The target is a MORN repeat-containing protein from Desulfobacterales.

Target sequence: MSGVGIVHYTKNDEPGTLVAEWCHSEYGNGTGVATGGPSKGFEGHYRIIYYDDQGNLQAERELDIKKSGAQYQVSWLNNGDVSAVGIGIETSGGLSVGYRD

Starting nanobody, numbered sequentially along the chain: QVQLVESGGGLVQAGGSLTLSCVASGRTFSDYNMGWFRQAPGKEREFVAAISSSFFFTNYADSVKGRFTISRDDAKNTVYLQMNSLKPEETAVYYCAALREARKDWREEDVDYWGQGTQVTVSS

Backbone model:
Amino acid sequence: MSGVGIVHYTKNDEPGTLVAEWCHSEYGNGTGVATGGPSKGFEGHYRIIYYDDQGNLQAERELDIKKSGAQYQVSWLNNGDVSAVGIGIETSGGLSVGYRD
Amino acid sequence: QVQLVESGGGLVQAGGSLTLSCVASGRTFSDYNMGWFRQAPGKEREFVAAISSSFFFTNYADSVKGRFTISRDDAKNTVYLQMNSLKPEETAVYYCAALREARKDWREEDVDYWGQGTQVTVSS
């Protein structure tokens, strides 16, 4: 059975930056920081670094966020190749994205 | 259906390094979590390292953390195990393993496919 996960992105005071909180059904939970995106909204292209709950680096990816209607379509890329995809919705607190392996 | 072929084993002096490779046949390699187990003579097969399919989450046995590194290249259907600072007690047959289900703690009975193994011998 494939693993599933959720990541939640919020903006902070630094333009183009997203703070990430993630959890995965098998691999635990952690944080992340996406940088290099637009100052407004979530759509854009970012570089994202993910950390586990002890602060160890877990992954570094390019992150591509696109909006189609009310849905956000999210891709994680490694060396230009899509390695995972997800979908998300925006709430007053940020952007919540579900994904599976 | 899925065949796994290890290579890169051999004789190395204690403190030395080896890189193991495992090539998989099949177009669905990117869907599998990949890992390595090892079995020393007279002992049970034990987990060494694993790397997940989508986000490349890694997990290591405590005895190898900081010395071994697992990686994968989905374009080449290959998983690698870089072994540094090898110790004589790491002499074993090393087996490539593939597992479709996501699991942090791999167990031998959960593995879907095994390789034939490659011998690593660390001399003192």

All structures and effects here are computed, not measured, and rest on a prediction model's assessment of the interface.

## Variant 1: N33L+K104R

Problem: The starting binder has no reliably modelled position on the target, so its N33 (CDR1) and K104 (CDR3) have no known contacts. What does N33L+K104R do?

Solution: Predicted binding is reduced. The variant cannot be placed reliably either, so no contacts explain the drop. The starting design remains the incumbent, the best so far.

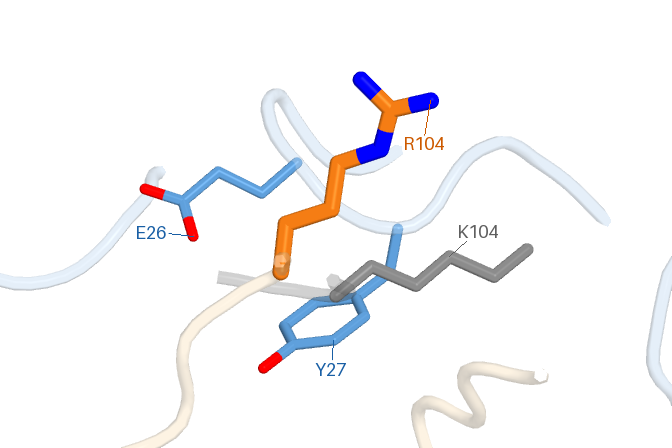
K104R near target E26 and Y27, with the old side chain gray, the new one orange and target residues blue. Dashes in these pictures mark polar contacts in a single prediction; the text counts only contacts that most of the models share.

## Variant 2: F55L

Problem: Binder F55, in CDR2, likewise has no assignable contacts. What happens when F55L replaces its ring with a smaller, branched side chain?

Solution: Predicted binding is greatly improved, and this variant becomes the incumbent. L55 packs against target W76, A84, Y99 and D101, and its backbone hydrogen-bonds to target R61 and D101. Leucine probably fits this largely hydrophobic patch better than a rigid ring.

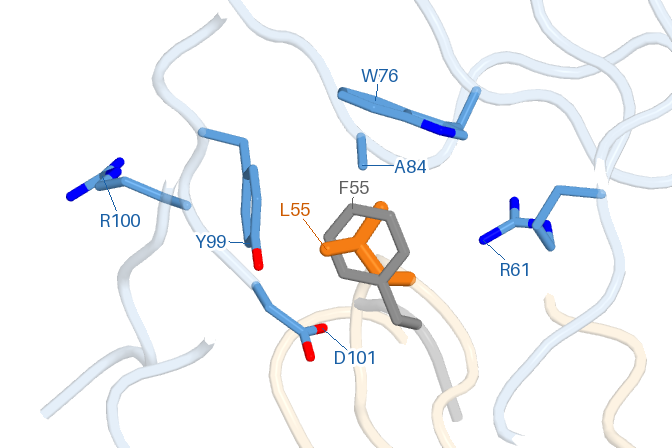
F55L among target R61, W76, A84, Y99 and D101.

## Variant 3: L55F+F57I

Problem: In CDR2, L55 sits against target W76 and Y99, while F57 contacts target W22, H24, Y27, Q58 and A59. How does L55F+F57I fare?

Solution: It is expected to be a much weaker binder, and its placement becomes uncertain. Restoring F55 could account for that alone, so the effect of F57I is unresolved.

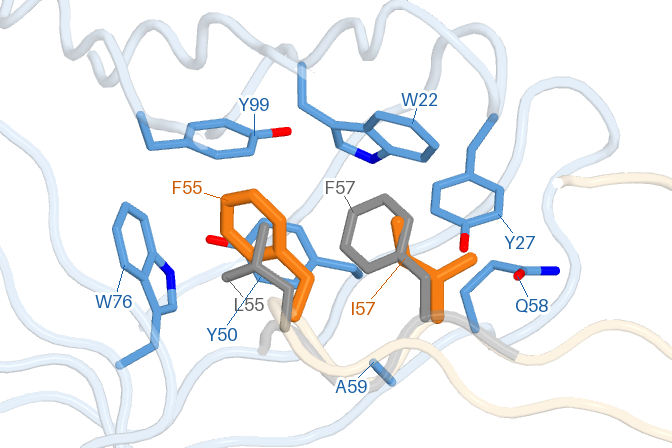
L55F+F57I with target W22, Y27, Y50, W76 and Y99.

## Variant 4: L55S+A102L

Problem: Binder L55 occupies the hydrophobic patch. A102, in CDR3, touches target S2 and makes a backbone-to-backbone hydrogen bond with target M1. What follows from L55S+A102L?

Solution: The pair is expected to hurt badly, and no dependable complex emerges. Small, polar serine probably cannot replace leucine's packing, though A102L may contribute.

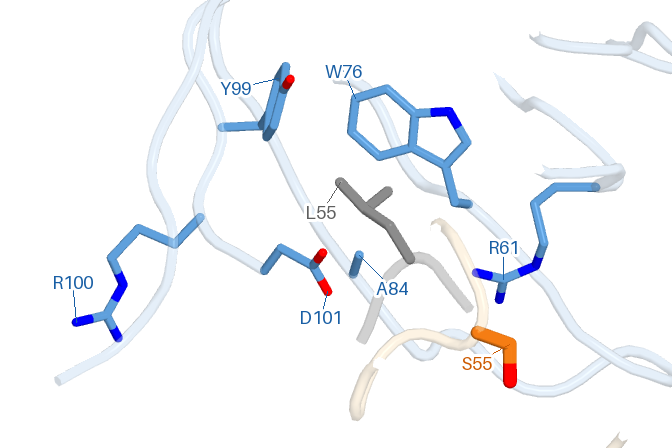
L55S laid onto the incumbent's pose, near target W76, A84 and Y99.

## Variant 5: A102V

Problem: Binder A102 lies against M1 and S2 at the target's N-terminus. What does the larger, branched side chain of A102V do?

Solution: Predicted binding is reduced. V102 keeps those contacts and adds target G3, E26 and D101. In CDR2, S52 loses its hydrogen bond to target D101, while S54 leaves target A84 and bonds to D101 through its side chain instead of its backbone. The added bulk may disturb CDR2's fit.

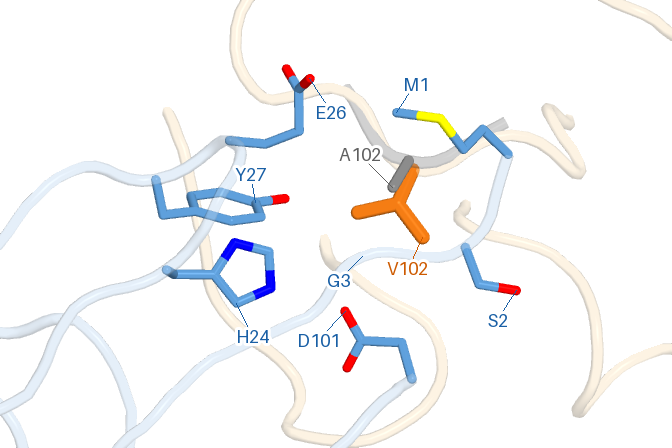
A102V beside target M1, S2, G3, E26 and D101.

## Variant 6: R103W+K104V

Problem: In CDR3, R103 only grazes target E26 and Y27. K104 rests on that tyrosine and bonds to the glutamate through its backbone. Does R103W+K104V help or hurt?

Solution: It is expected to hurt greatly, leaving the binding geometry uncertain. Losing positive charge near acidic E26, or lysine's packing on Y27, could be responsible.

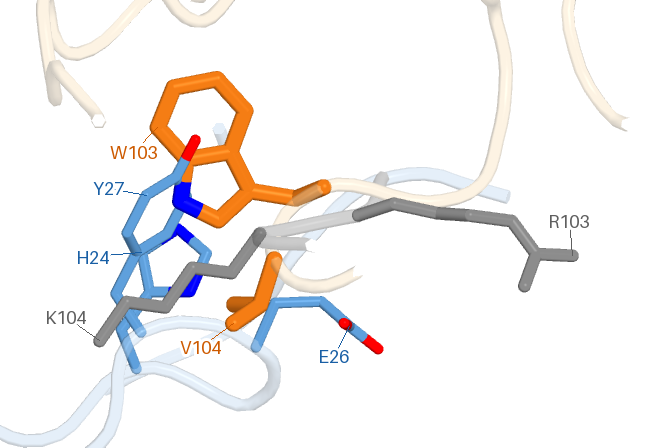
R103W+K104V laid onto the incumbent's pose, near target H24, E26 and Y27.

## Variant 7: R103N+K104T

Problem: What if the same binder residues beside target E26 and Y27 become shorter and neutral but stay polar, through R103N+K104T?

Solution: Predicted binding is sharply reduced, again without a trustworthy placement. Polarity alone seems unable to replace long, basic side chains, although neither mutation is tested separately.

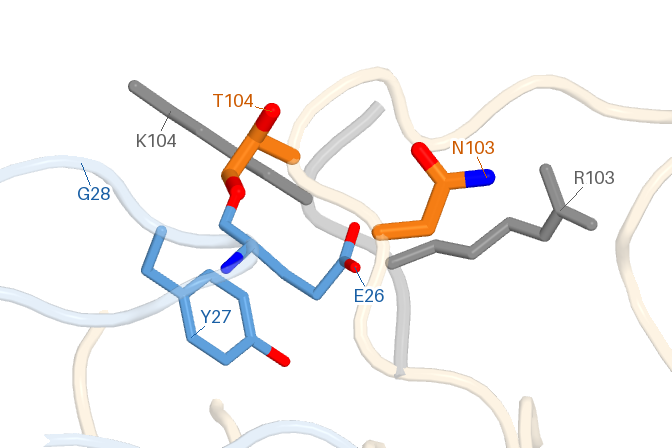
R103N+K104T near target E26, Y27 and G28.

## Variant 8: L55F+A102P

Problem: Binder L55 packs against target W76 and Y99, and binder A102 pairs its backbone with target M1. What is the effect of L55F+A102P?

Solution: A far weaker binder is expected, with no reliable contacts to inspect. Proline restricts the backbone and lacks an amide hydrogen, but the return of F55 may be explanation enough.

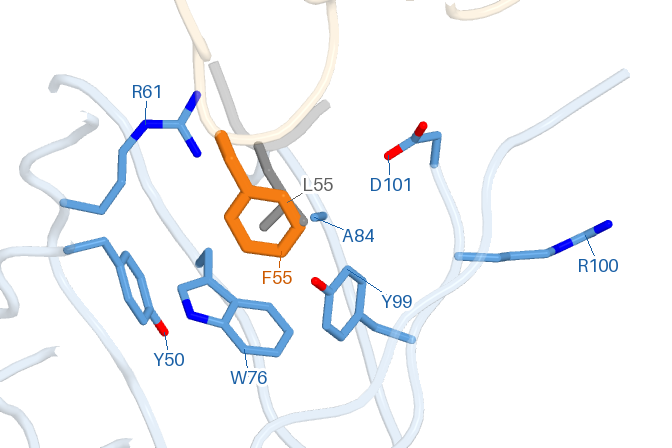
L55F among target Y50, R61, W76, A84 and Y99.

## Variant 9: S53T+S54G

Problem: In CDR2, S53 brushes target D101. S54 packs against target A84 and D101, and its backbone bonds to target R61, S83 and D101. How does S53T+S54G compare?

Solution: Predicted binding is improved, and both mutations carry forward. T53 packs against D101, while G54 retains the bonds to R61 and S83. Binder framework residue R72 gains a backbone hydrogen bond to target N78, and binder S52 meets target Y27, though S52 and L55 each lose an interaction with D101. Glycine may let the loop settle while threonine supplies packing, but their shares cannot be separated.

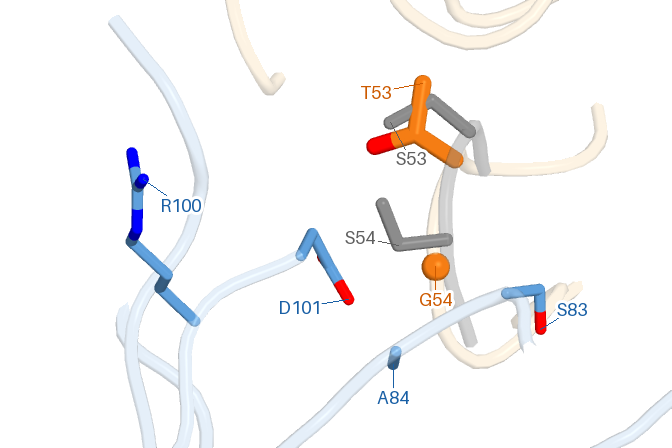
S53T+S54G beside target S83, A84, R100 and D101.

## Variant 10: G54R

Problem: Binder G54 holds target R61 and S83 through its backbone. What does the long, charged side chain of G54R bring?

Solution: The mutation is expected to hurt. R54 reaches target A84 and D101, but the bond to R61 disappears, as does binder T53's packing on D101. The side chain probably displaces the loop.

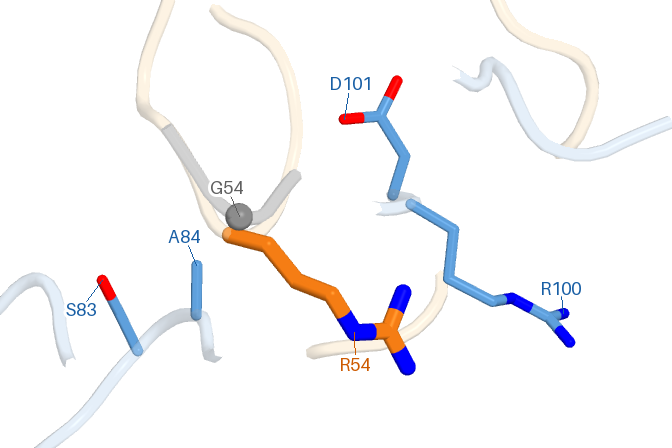
G54R near target S83, A84, R100 and D101.

## Variant 11: T53H+G54H

Problem: Binder T53 leans on target D101, and G54 bonds to target R61 and S83. What happens with T53H+G54H?

Solution: Predicted binding is greatly reduced. H53 still touches D101, and H54 keeps glycine's bonds while adding interactions with target S83, A84 and D101. Binder K104 gains a backbone bond to target E26, but binder R72 loses its bond to target N78. These contacts do not readily explain so large a drop.

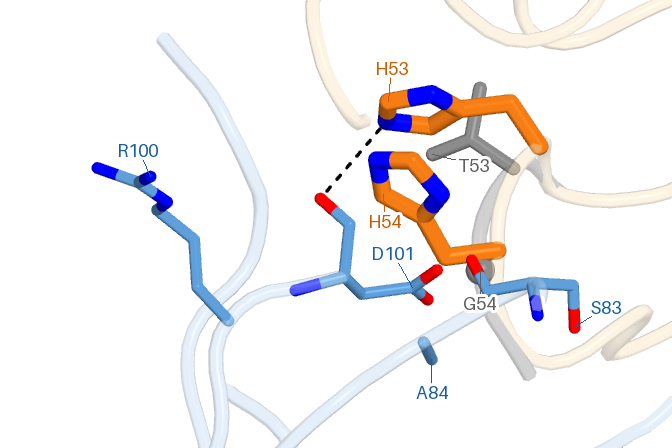
T53H+G54H with target S83, A84, R100 and D101.

## Variant 12: F57W+E101M

Problem: Binder F57 sits among target W22, H24, Y27, Q58 and A59, while binder E101, in CDR3, hardly reaches target M1. How does F57W+E101M fare?

Solution: It is expected to be a weaker binder. W57 adds target Y50, M101 stays peripheral, and binder K104 gains a backbone bond to target E26. However, binder S52 and T53 lose their packing on target Y27 and D101, respectively. The larger ring may shift CDR2, though E101M could also matter.

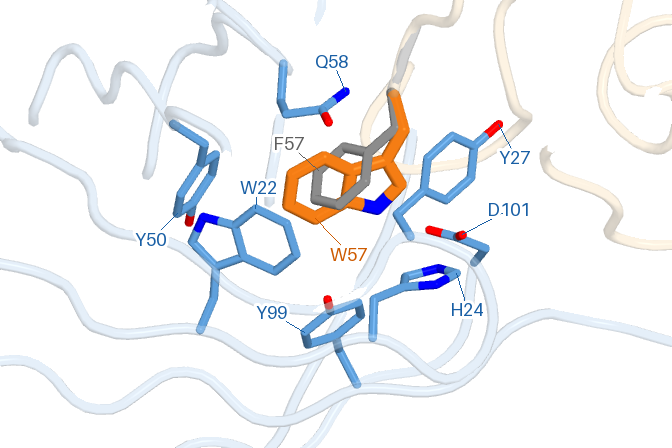
F57W among target W22, H24, Y27, Y50 and Q58.

## Variant 13: F56G+E101D

Problem: Binder F56, in CDR2, lies against target R61, N78 and S83, and binder E101 skims target M1. What does F56G+E101D do?

Solution: The pair is expected to help, giving a new incumbent. G56 makes only glancing contact with target Q58, A59 and R61, and the binder's new D101 remains peripheral. Binder L55 now reaches target Y50 but loses its backbone bond to R61, and binder S52 leaves target Y27. Removing a ring from polar surroundings may let L55 seat better, although E101D could share the credit.

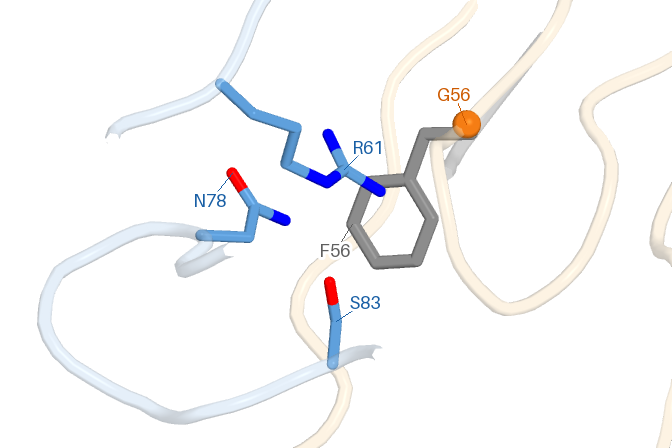
F56G beside target R61, N78 and S83.

## Variant 14: R103Y+K104N

Problem: Binder R103 lightly touches target E26 and Y27, and K104 packs against that tyrosine. What results from R103Y+K104N?

Solution: Predicted binding is much reduced. Y103 grazes E26, and N104 packs there instead of on Y27, which binder N33 and S52 now engage. Binder T58, R72 and A102 lose backbone bonds to target Q58, N78 and M1, respectively. The basic pair probably helps position the wider interface.

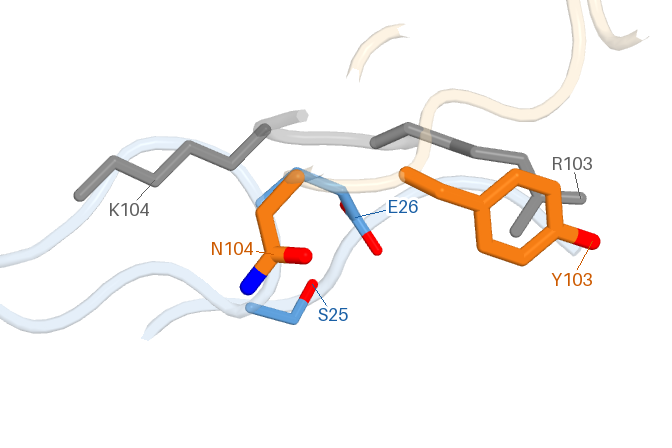
R103Y+K104N near target S25 and E26, with the incumbent laid onto the new pose.

## Variant 15: L55V+F57Y

Problem: Binder L55 contacts target Y50, W76 and Y99, and F57 fills the site around target W22, H24 and Y27. What is the effect of L55V+F57Y?

Solution: A weaker binder is expected. V55 keeps leucine's partners and adds a backbone bond to target R61. Y57 packs against and hydrogen-bonds to Y99 but loses W22. Either looser packing by valine or a ring shifted by its hydroxyl could be the cause.

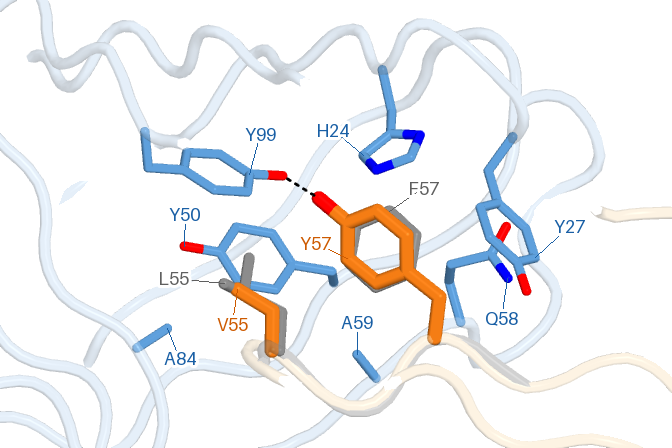
L55V+F57Y with target H24, Y27, Y50 and Y99.

## Variant 16: L55Y

Problem: Binder L55's partners, target Y50, W76 and Y99, are all aromatic. How does adding another ring through L55Y work out?

Solution: It is expected to hurt severely. Y55 retains W76 and Y99 and gains target A84 and a backbone bond to target R61, but loses Y50. Together with the F55 results, this suggests that the patch suits leucine's shape better than a ring.

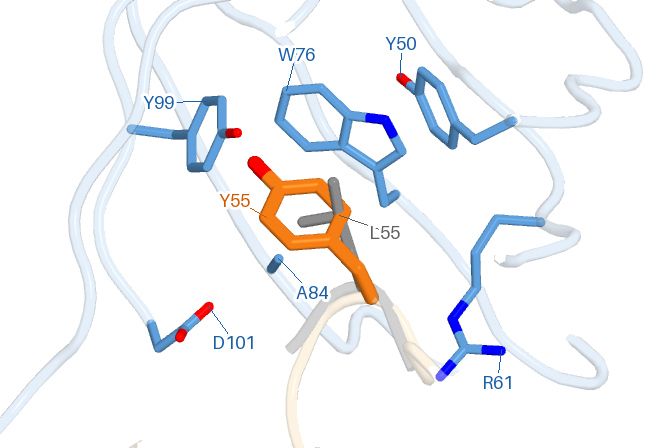
L55Y among target Y50, R61, W76, A84 and Y99.

## Variant 17: T53S+G54A

Problem: Binder T53 packs against target D101, and G54 bonds to target R61 and S83. What happens when T53S+G54A removes a methyl group from one and adds it to the other?

Solution: Predicted binding is greatly reduced. S53 leaves D101 and only brushes R61 and S83, while A54 keeps the backbone bonds and touches D101. The loop may need threonine's packing, glycine's backbone freedom, or both.

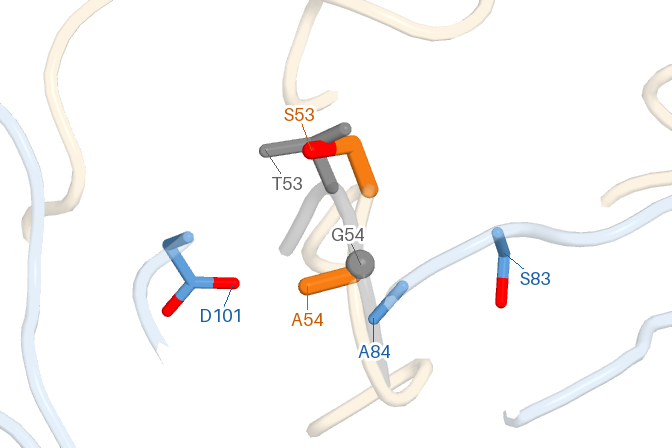
T53S+G54A beside target S83, A84 and D101.

## Variant 18: F57V

Problem: Binder F57 contacts target W22, H24, Y27, Q58 and A59. How does F57V, smaller but still hydrophobic, compare?

Solution: The variant is expected to be a far weaker binder and can no longer be placed with confidence. Valine is probably too short to span this aromatic site.

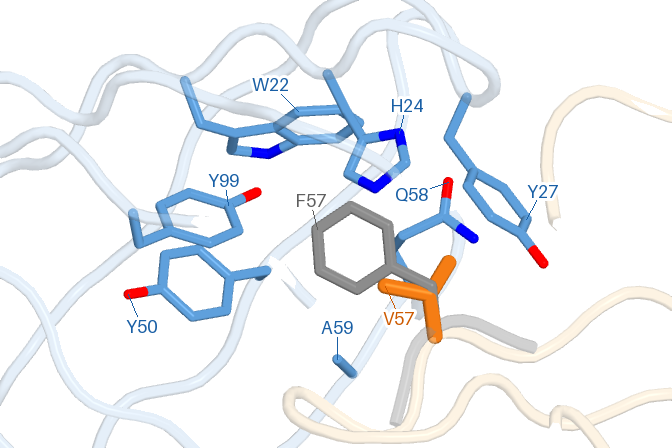
F57V laid onto the incumbent's pose, among target W22, H24, Y27, Q58 and A59.

## Variant 19: G56L

Problem: Binder G56 makes scant contact with target Q58, A59 and R61. What does adding a side chain through G56L do?

Solution: Predicted binding is sharply reduced. L56 packs against target R61 and N78, and binder S52 and T53 gain hydrogen bonds to target D101. Meanwhile, binder L55 trades target Y50 for A84, as when F56 is present. Bulk at position 56 thus appears to keep L55 from its preferred seat.

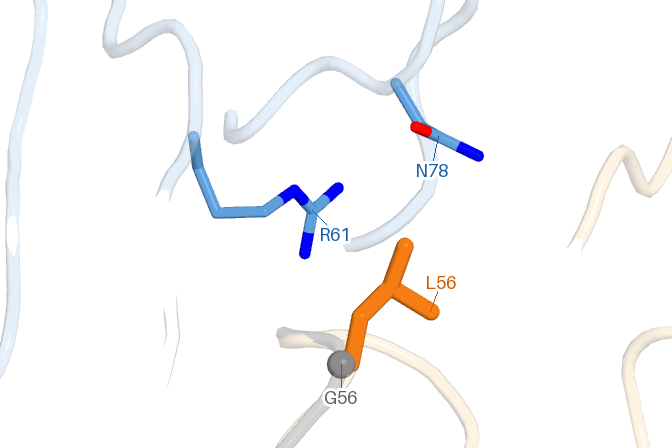
G56L beside target R61 and N78.

## What the predictions favor

The best design overall is variant 13, which carries F55L+S53T+S54G+F56G+E101D and is expected to be a far stronger binder than the start.

Final sequence: QVQLVESGGGLVQAGGSLTLSCVASGRTFSDYNMGWFRQAPGKEREFVAAISTGLGFTNYADSVKGRFTISRDDAKNTVYLQMNSLKPEETAVYYCAALRDARKDWREEDVDYWGQGTQVTVSS

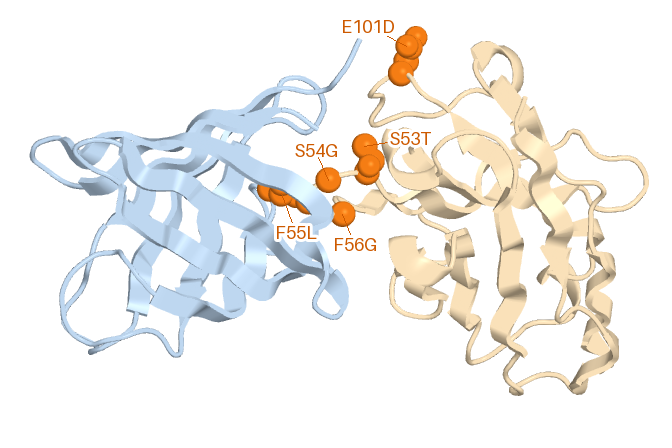
The final complex, with the target pale blue, the binder pale orange and side chains that differ from the start as orange spheres.

The predictions favor an interface carried mainly by CDR2. Leucine suits binder position 55, against target Y50, W76 and Y99, and phenylalanine suits position 57, against target W22, H24, Y27, Q58 and A59. Around these anchors, the preferred loop has threonine at 53 to pack on target D101, glycine at 54 with its backbone bonded to target R61 and S83, and glycine at 56, apparently to leave room.

Binder T58, R72 and A102 add backbone hydrogen bonds to target Q58, N78 and M1, respectively. In CDR3, the predictions favor a small alanine at 102 and the long, basic pair R103 and K104, with the lysine resting on target Y27.

They argue against rings at binder position 55, small aliphatic residues at 57, added bulk at 54, 56 or 102, and replacing the basic pair with neutral residues. Larger rings at 57 also fare worse, though they are tested only alongside other mutations. Extra contacts often accompany reduced predicted binding here, so preserving the fit of the loop appears to matter more than touching more of the target.